Student: The target is a bacterial DUF4411 family protein: MKYFLDSNTLIEAKNRYYGMKICPAYWQWLLLQNQAFSLASIEPVKDELTKGHDELADWAKDNSTFFQGISDEDTQTAFVRVATLVAQAQGMKTGAMEEFLRGADPWLIAKALTSGATVVTHEVRNLDAKRKFIIPNLCEQLNVPYMNTFELLHNLSALFVLPHPGETPPPSSATISGSSEYTSGSPS

The starting minibinder is: SRREAIQRIAEKYLRRFARVKREHEGSGDDDEKFRKLQRARRQFLRELRELLRRADDDDDDDDDR

Computed backbone of the complex, before any changes:
Amino acid sequence: MKYFLDSNTLIEAKNRYYGMKICPAYWQWLLLQNQAFSLASIEPVKDELTKGHDELADWAKDNSTFFQGISDEDTQTAFVRVATLVAQAQGMKTGAMEEFLRGADPWLIAKALTSGATVVTHEVRNLDAKRKFIIPNLCEQLNVPYMNTFELLHNLSALFVLPHPGETPPPSSATISGSSEYTSGSPS
Amino acid sequence: SRREAIQRIAEKYLRRFARVKREHEGSGDDDEKFRKLQRARRQFLRELRELLRRADDDDDDDDDR
Repeated sequence: MKYFLDSNTLIEAKNRYYGMKICPAYWQWLLLQNQAFSLASIEPVKDELTKGHDELADWAKDNSTFFQGISDEDTQTAFVRVATLVAQAQGMKTGAMEEFLRGADPWLIAKALTSGATVVTHEVRNLDAKRKFIIPNLCEQLNVPYMNTFELLHNLSALFVLPHPGETPPPSSATISGSSEYTSGSPS
Repeated sequence: SRREAIQRIAEKYLRRFARVKREHEGSGDDDEKFRKLQRARRQFLRELRELLRRADDDDDDDDDR
């Protein structure tokens, strides 16, 4: 796997950017990229998503192979490394460590670290963050690359198109759909 | 030192994780293995939290309590 998605990128996609009824292509594209070994998420993320009891929870349950396990020794060793780094941090709000280590994010960073992968997150780097631990700050300390969903789509050359109008299913991508040069749309 | 104590807790967890995984590899009971691994993880996080609470309290032994 080259990319691992955090919980919030999936939640925001479902709630804001690529709603499952508005853009089902995004969710199908995720599965295609997973089948191609390009991207995945992890079981702790699946566990967080299923607590929502919504369409995303159902999608996560129906697509369990999208979520990789964390029980391999390399991931466990990397998780301990992440937890140690978090435990050594100074000046954090009381309870910030417990809140972070209880969730999926430290496991996501650990999985990416052992896989040589990039974390996909919408969190923004903020070296002055004291209220909670954030993925970009830890990723930078561990030399784990990270990016957002829009950079991910660009890097994997995602293309979502409308089907041809009419009754015939779209043929190949070589179809001249939406070309207006032969439709002479001049005012008349 | 605090760094050495964190490392000992981490090594203890990794040894326990490896032992539980090895003990249940032939059993075929994935649910029991999963529960034991989760318990090991929770104990690791608890020990780490308690060590750091002691360090934040100016190295006073919180109480052997």

How does it sit?

Tutor: All structures and outcomes here are computed, with no experimental check. Two binder helices lie against a mostly helical patch. On helix 1, I6 meets target T84, A10 and L14 meet V80, and Y13, F17 and K21 gather around Q76 and loop residue S71. On helix 2, F44, L45, L48 and L52 cover target F79, A83, A87, M97 and L101, while R49 pairs with E98.

Student: The first candidate is K21R. Binder K21 hydrogen-bonds to the backbone of target S71. What happens?

Tutor: Computed binding goes down, and the binder has no reliable placement. Arginine keeps the charge, but its broader tip may fit poorly against the loop in this design.

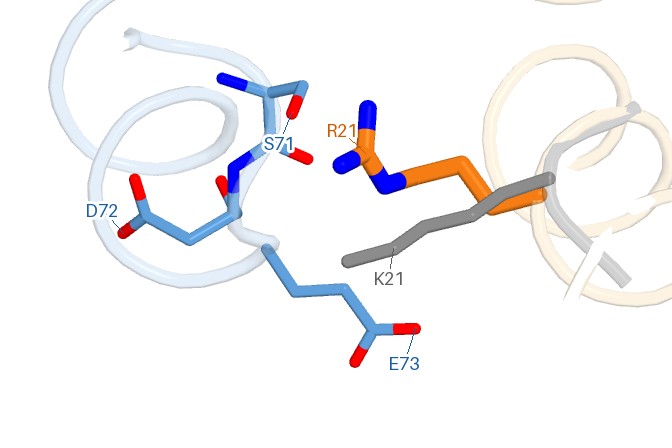
K21R overlaid on the starting pose near target S71, D72 and E73, with the old side chain gray, the new one orange and target residues blue. Dashes in these pictures mark polar contacts in a single prediction; the text goes by what most predictions agree on, which may be fewer bonds.

Student: What about R49F? In helix 2, R49 rests against target E98 and forms a salt bridge with it.

Tutor: It is predicted to be neutral. The ring contacts target E98, L101 and R102, while binder R3 picks up Q88 and L37 picks up S71. The added packing may offset the lost charge pair. The start remains the running best.

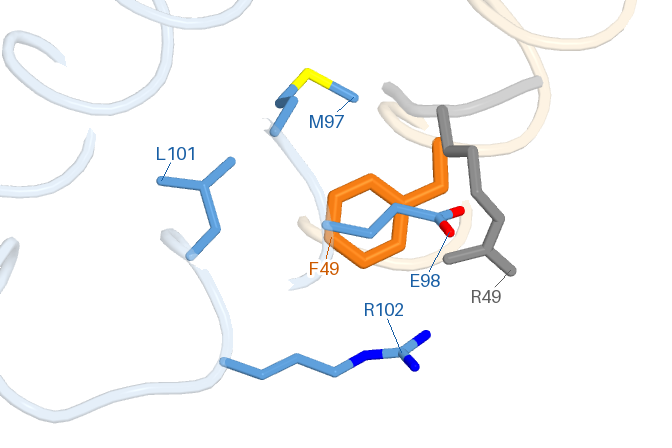
R49F with target M97, E98, L101 and R102.

Student: And R3E, where the helix 1 arginine only grazes target Q88?

Tutor: The prediction is essentially unchanged. Glutamate also just brushes Q88, so the charge here probably matters little.

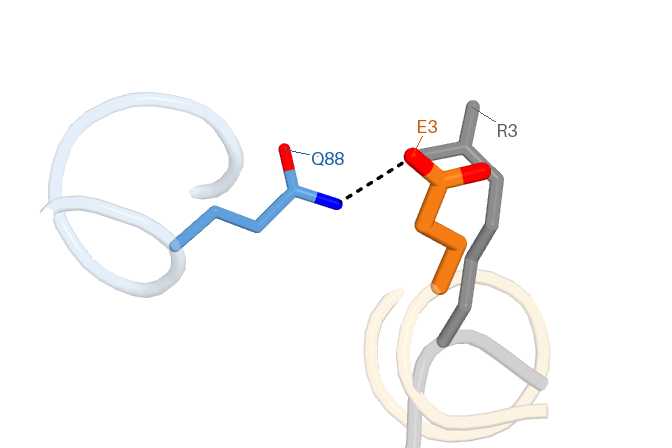
R3E beside target Q88.

Student: L45, in helix 2, leans on target L101. How does L45M fare?

Tutor: It comes out behind in the prediction, with no dependable binding arrangement. Methionine is hydrophobic too, but its flexible, unbranched chain may match this surface less well.

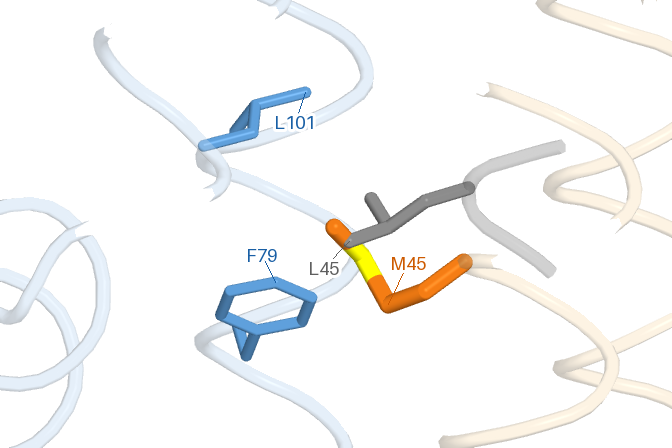
L45M with target F79 and L101.

Student: Y13 in helix 1 hydrogen-bonds to target Q76. What does Y13L do?

Tutor: It is computed to be unfavorable, and the pose becomes uncertain. Leucine has neither the hydroxyl nor the ring, and either loss could be responsible.

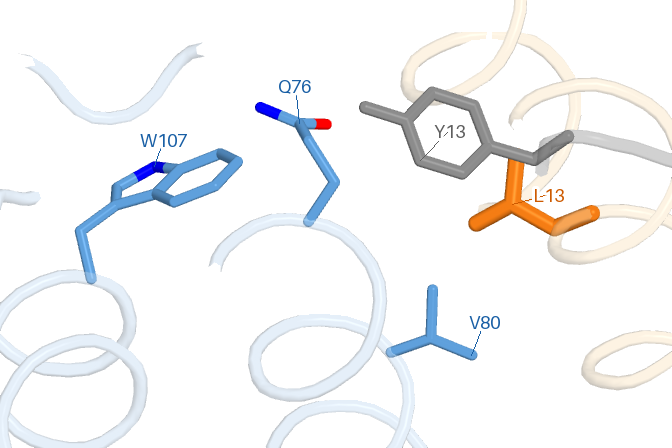
Y13L with target Q76, V80 and W107.

Student: Then R2L? That arginine, at the start of helix 1, has only a glancing contact with target Q90.

Tutor: Computed binding drops, and no convincing complex emerges. So faint a contact doesn't explain this, though a long polar side chain may suit this edge better than a greasy one.

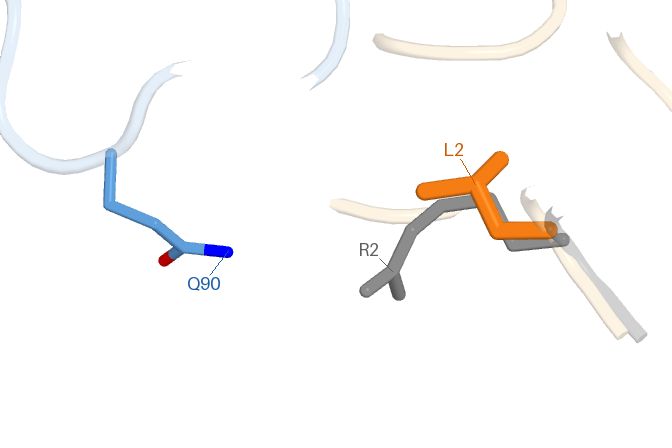
R2L overlaid on the starting pose near target Q90.

Student: Back at L45, the contact for target L101, what about L45H?

Tutor: It is predicted to be deleterious, leaving the placement unresolved. A polar ring probably makes a poor partner for L101. Together with the methionine result, this suggests both shape and hydrophobicity count.

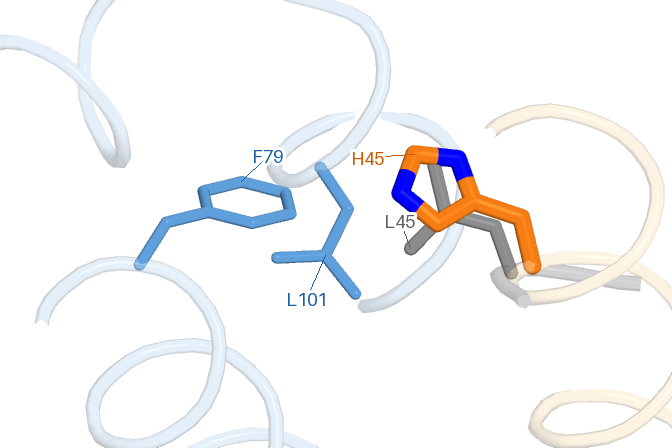
L45H overlaid on the starting pose near target F79 and L101.

Student: A18, in helix 1, makes no consistent contact with the target. How does A18E go?

Tutor: It falls behind in the prediction and lacks a trustworthy pose. Repulsion from nearby target E73 is conceivable, but no contact establishes it. None of the mutations so far is kept.

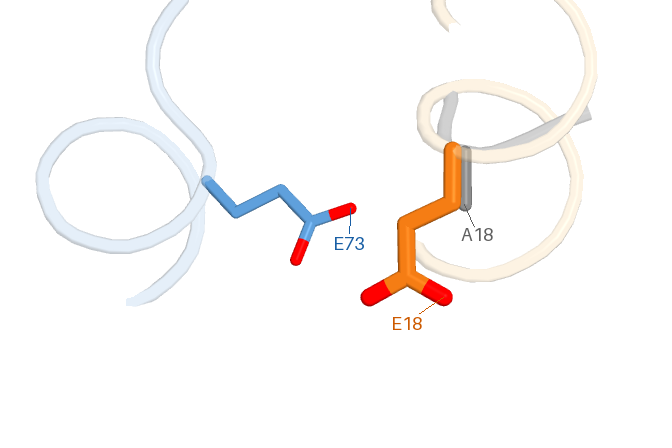
A18E overlaid on the starting pose near target E73.

Student: L52 in helix 2 sits against target A87 and M97. What comes of L52S?

Tutor: The modelled interface improves greatly, and this becomes the running best. Serine only skims M97, and binder K21 loses its hydrogen bond to S71. Fewer contacts don't explain a gain, but leucine may have crowded this end and kept the helices from settling.

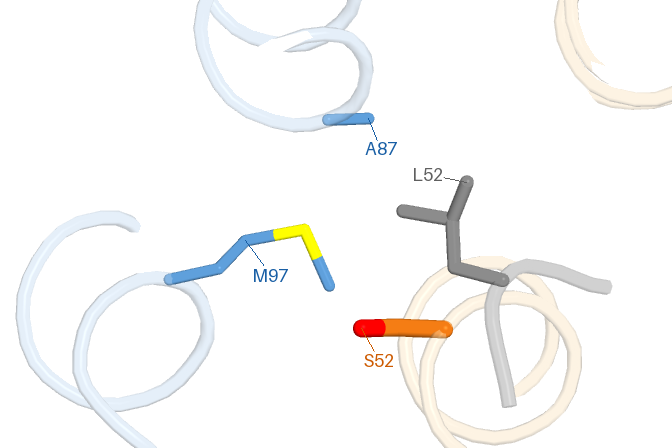
L52S with target A87 and M97.

Student: From there, what about S52V, replacing the serine that skims target M97?

Tutor: It is predicted to be beneficial and is carried forward. Valine makes firm contact with M97. It probably offers that sulfur-containing side chain a nonpolar partner without leucine's reach.

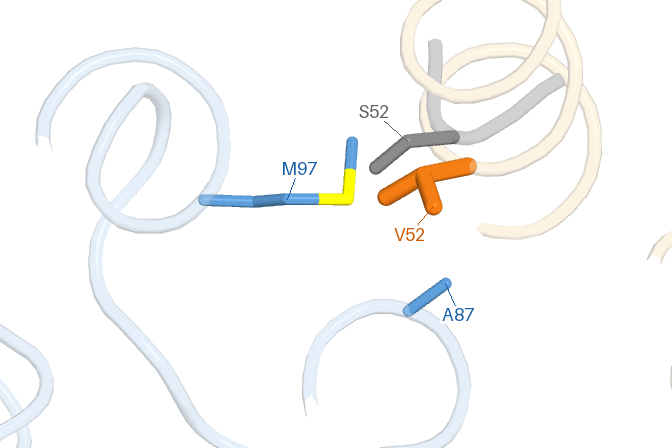
S52V with target A87 and M97.

Student: With V52 in place, R49 still has its salt bridge to target E98. What does R49F do here?

Tutor: Computed binding goes down sharply. The ring touches target M97, E98 and L101, but binder L48 loses M97 and F17 loses E73. The same mutation was neutral earlier, so the missing salt bridge is unlikely to be the whole cause; the binder may shift in this background. R49 stays.

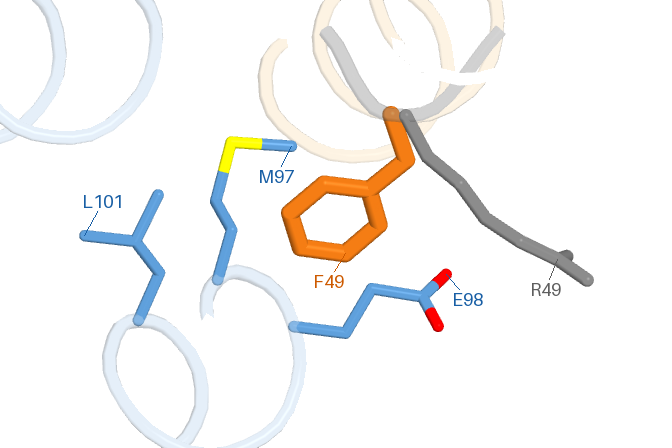
R49F with target M97, E98 and L101.

Student: F17 in helix 1 now lies against target S71, E73 and Q76. And F17Y?

Tutor: The modelled interface deteriorates. Tyrosine keeps S71 and Q76 but loses E73, while binder V52 gains A87. The added hydroxyl may be awkward to accommodate, nudging the ring aside.

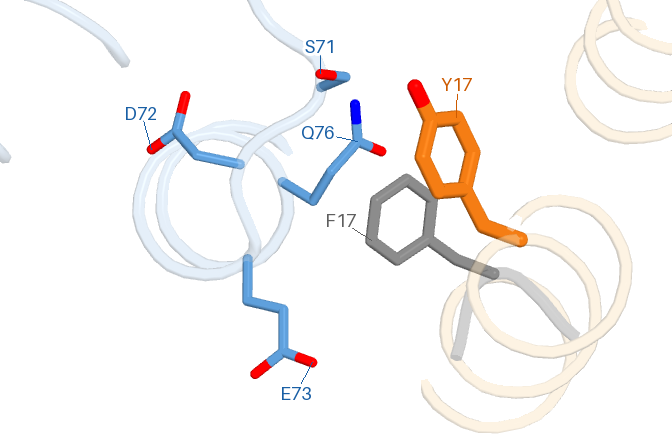
F17Y with target S71, D72, E73 and Q76.

Student: What about K33F? That helix 2 lysine has no lasting target contact.

Tutor: It comes out ahead in the prediction and joins V52 in the running best. The ring reaches target S71, although binder L14 loses contact with Q76. It probably extends the packing over the loop that F17 also touches.

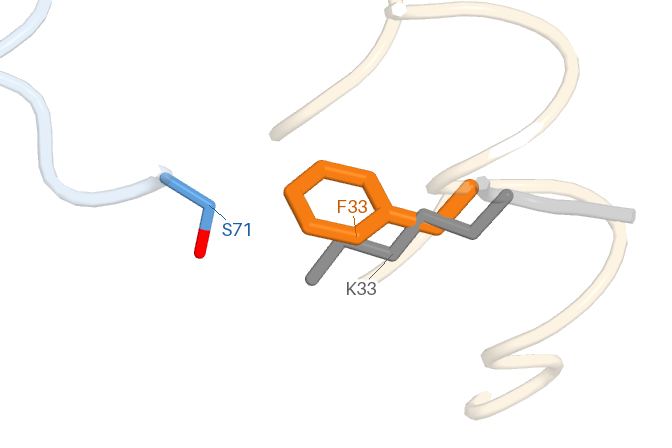
K33F beside target S71.

Student: K21 has no persistent target contact in this design. How does K21R fare now?

Tutor: It is computed to be neutral, so lysine stays. Arginine forms a salt bridge with target E73, but exposed charge pairs often add little because water competes for them. The earlier penalty may have depended on K21 having a backbone hydrogen bond to lose.

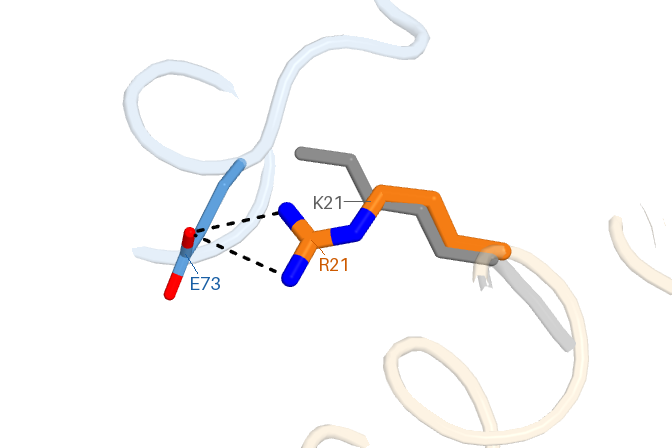
K21R beside target E73.

Student: And F17Q, at the ring touching target S71, E73 and Q76?

Tutor: It is predicted to be strongly deleterious, and the binder's position is no longer well defined. Although those neighbors are polar, they seem to prefer a flat nonpolar face to a flexible amide.

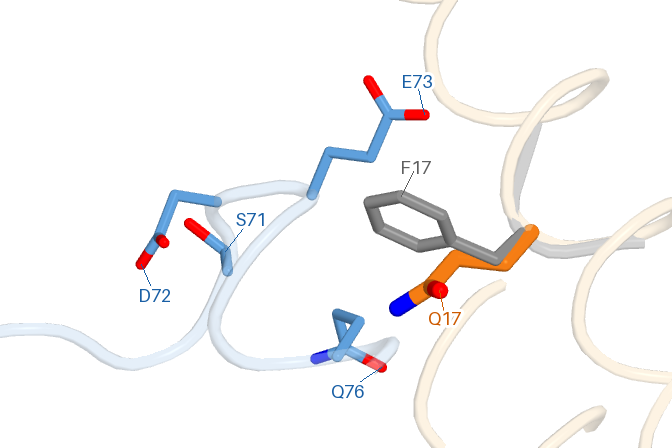
F17Q overlaid on the running best's pose near target S71, D72, E73 and Q76.

Student: V52 rests on target M97. What happens with V52F?

Tutor: It is computed to be unfavorable, so valine is kept. The ring touches both A87 and M97, as leucine did, and binder R2 loses its hydrogen bond to the A87 backbone. This again suggests that bulk here displaces the binder.

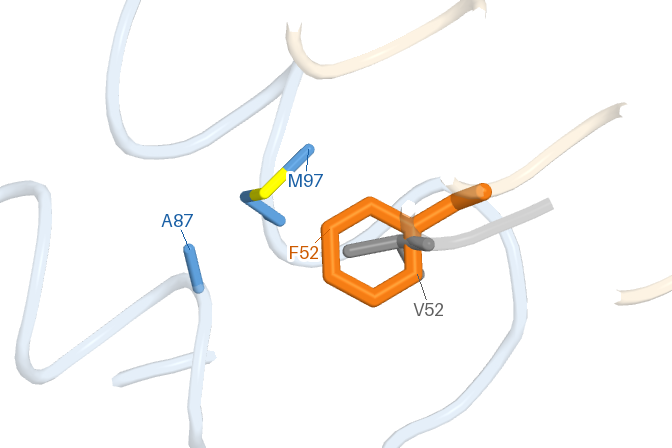
V52F with target A87 and M97.

Student: With F33 present, R49 still pairs with target E98. What about R49F?

Tutor: The candidate comes out level in the prediction and isn't adopted. The ring meets target M97, E98 and L101; binder L48 loses M97, while L37 gains S71. That L37 contact appears in both neutral cases and may compensate, though the contacts don't settle it.

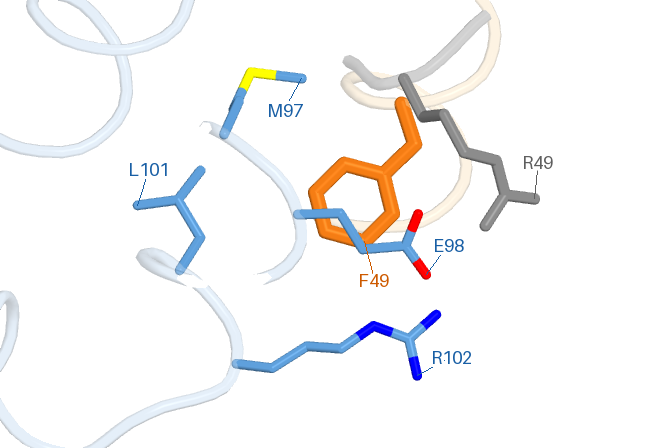
R49F with target M97, E98, L101 and R102.

Student: Which design is best overall?

Tutor: The one carrying K33F and L52V, which comes out far ahead of the start in the prediction, with a confidently modelled interface: SRREAIQRIAEKYLRRFARVKREHEGSGDDDEFFRKLQRARRQFLRELRELVRRADDDDDDDDDR

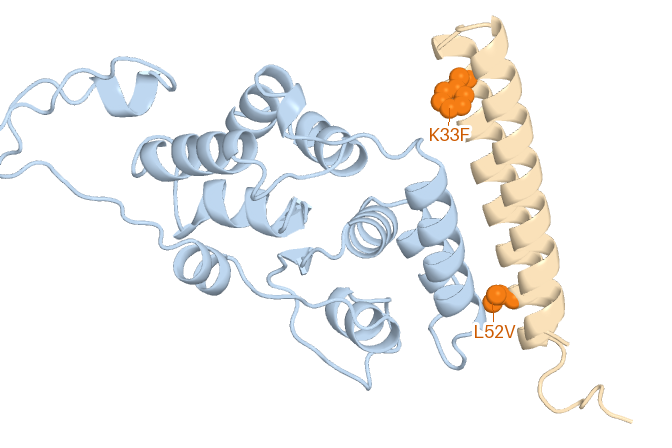
The final complex, with the target pale blue, the binder pale orange and side chains that differ from the start as orange spheres.

Student: So what does this target want from a binder?

Tutor: The predictions favor hydrophobic packing of the right size. On helix 2, that means leucine at 45 against target L101 and R102, and a compact valine at 52 against M97. Binder F44 and L48 cover F79, A83, A87 and M97, R41 meets W107, and I6 and L14 meet T84 and V80, though none of these five was varied.

Around target S71, the predictions favor phenylalanine at binder positions 17 and 33. They also favor keeping Y13 for its hydrogen bond to Q76, and R2, which now bonds to the backbone of A87 and A89. R49, paired with E98, is the safer choice, since phenylalanine is at best neutral there.

They argue against bulky side chains at 52, methionine or histidine at 45, tyrosine or glutamine at 17, leucine at 2 or 13, and glutamate at 18. Reversing the charge at 3 or putting arginine at 21 brings no predicted gain, and a mutation tolerated in one background may be costly in another.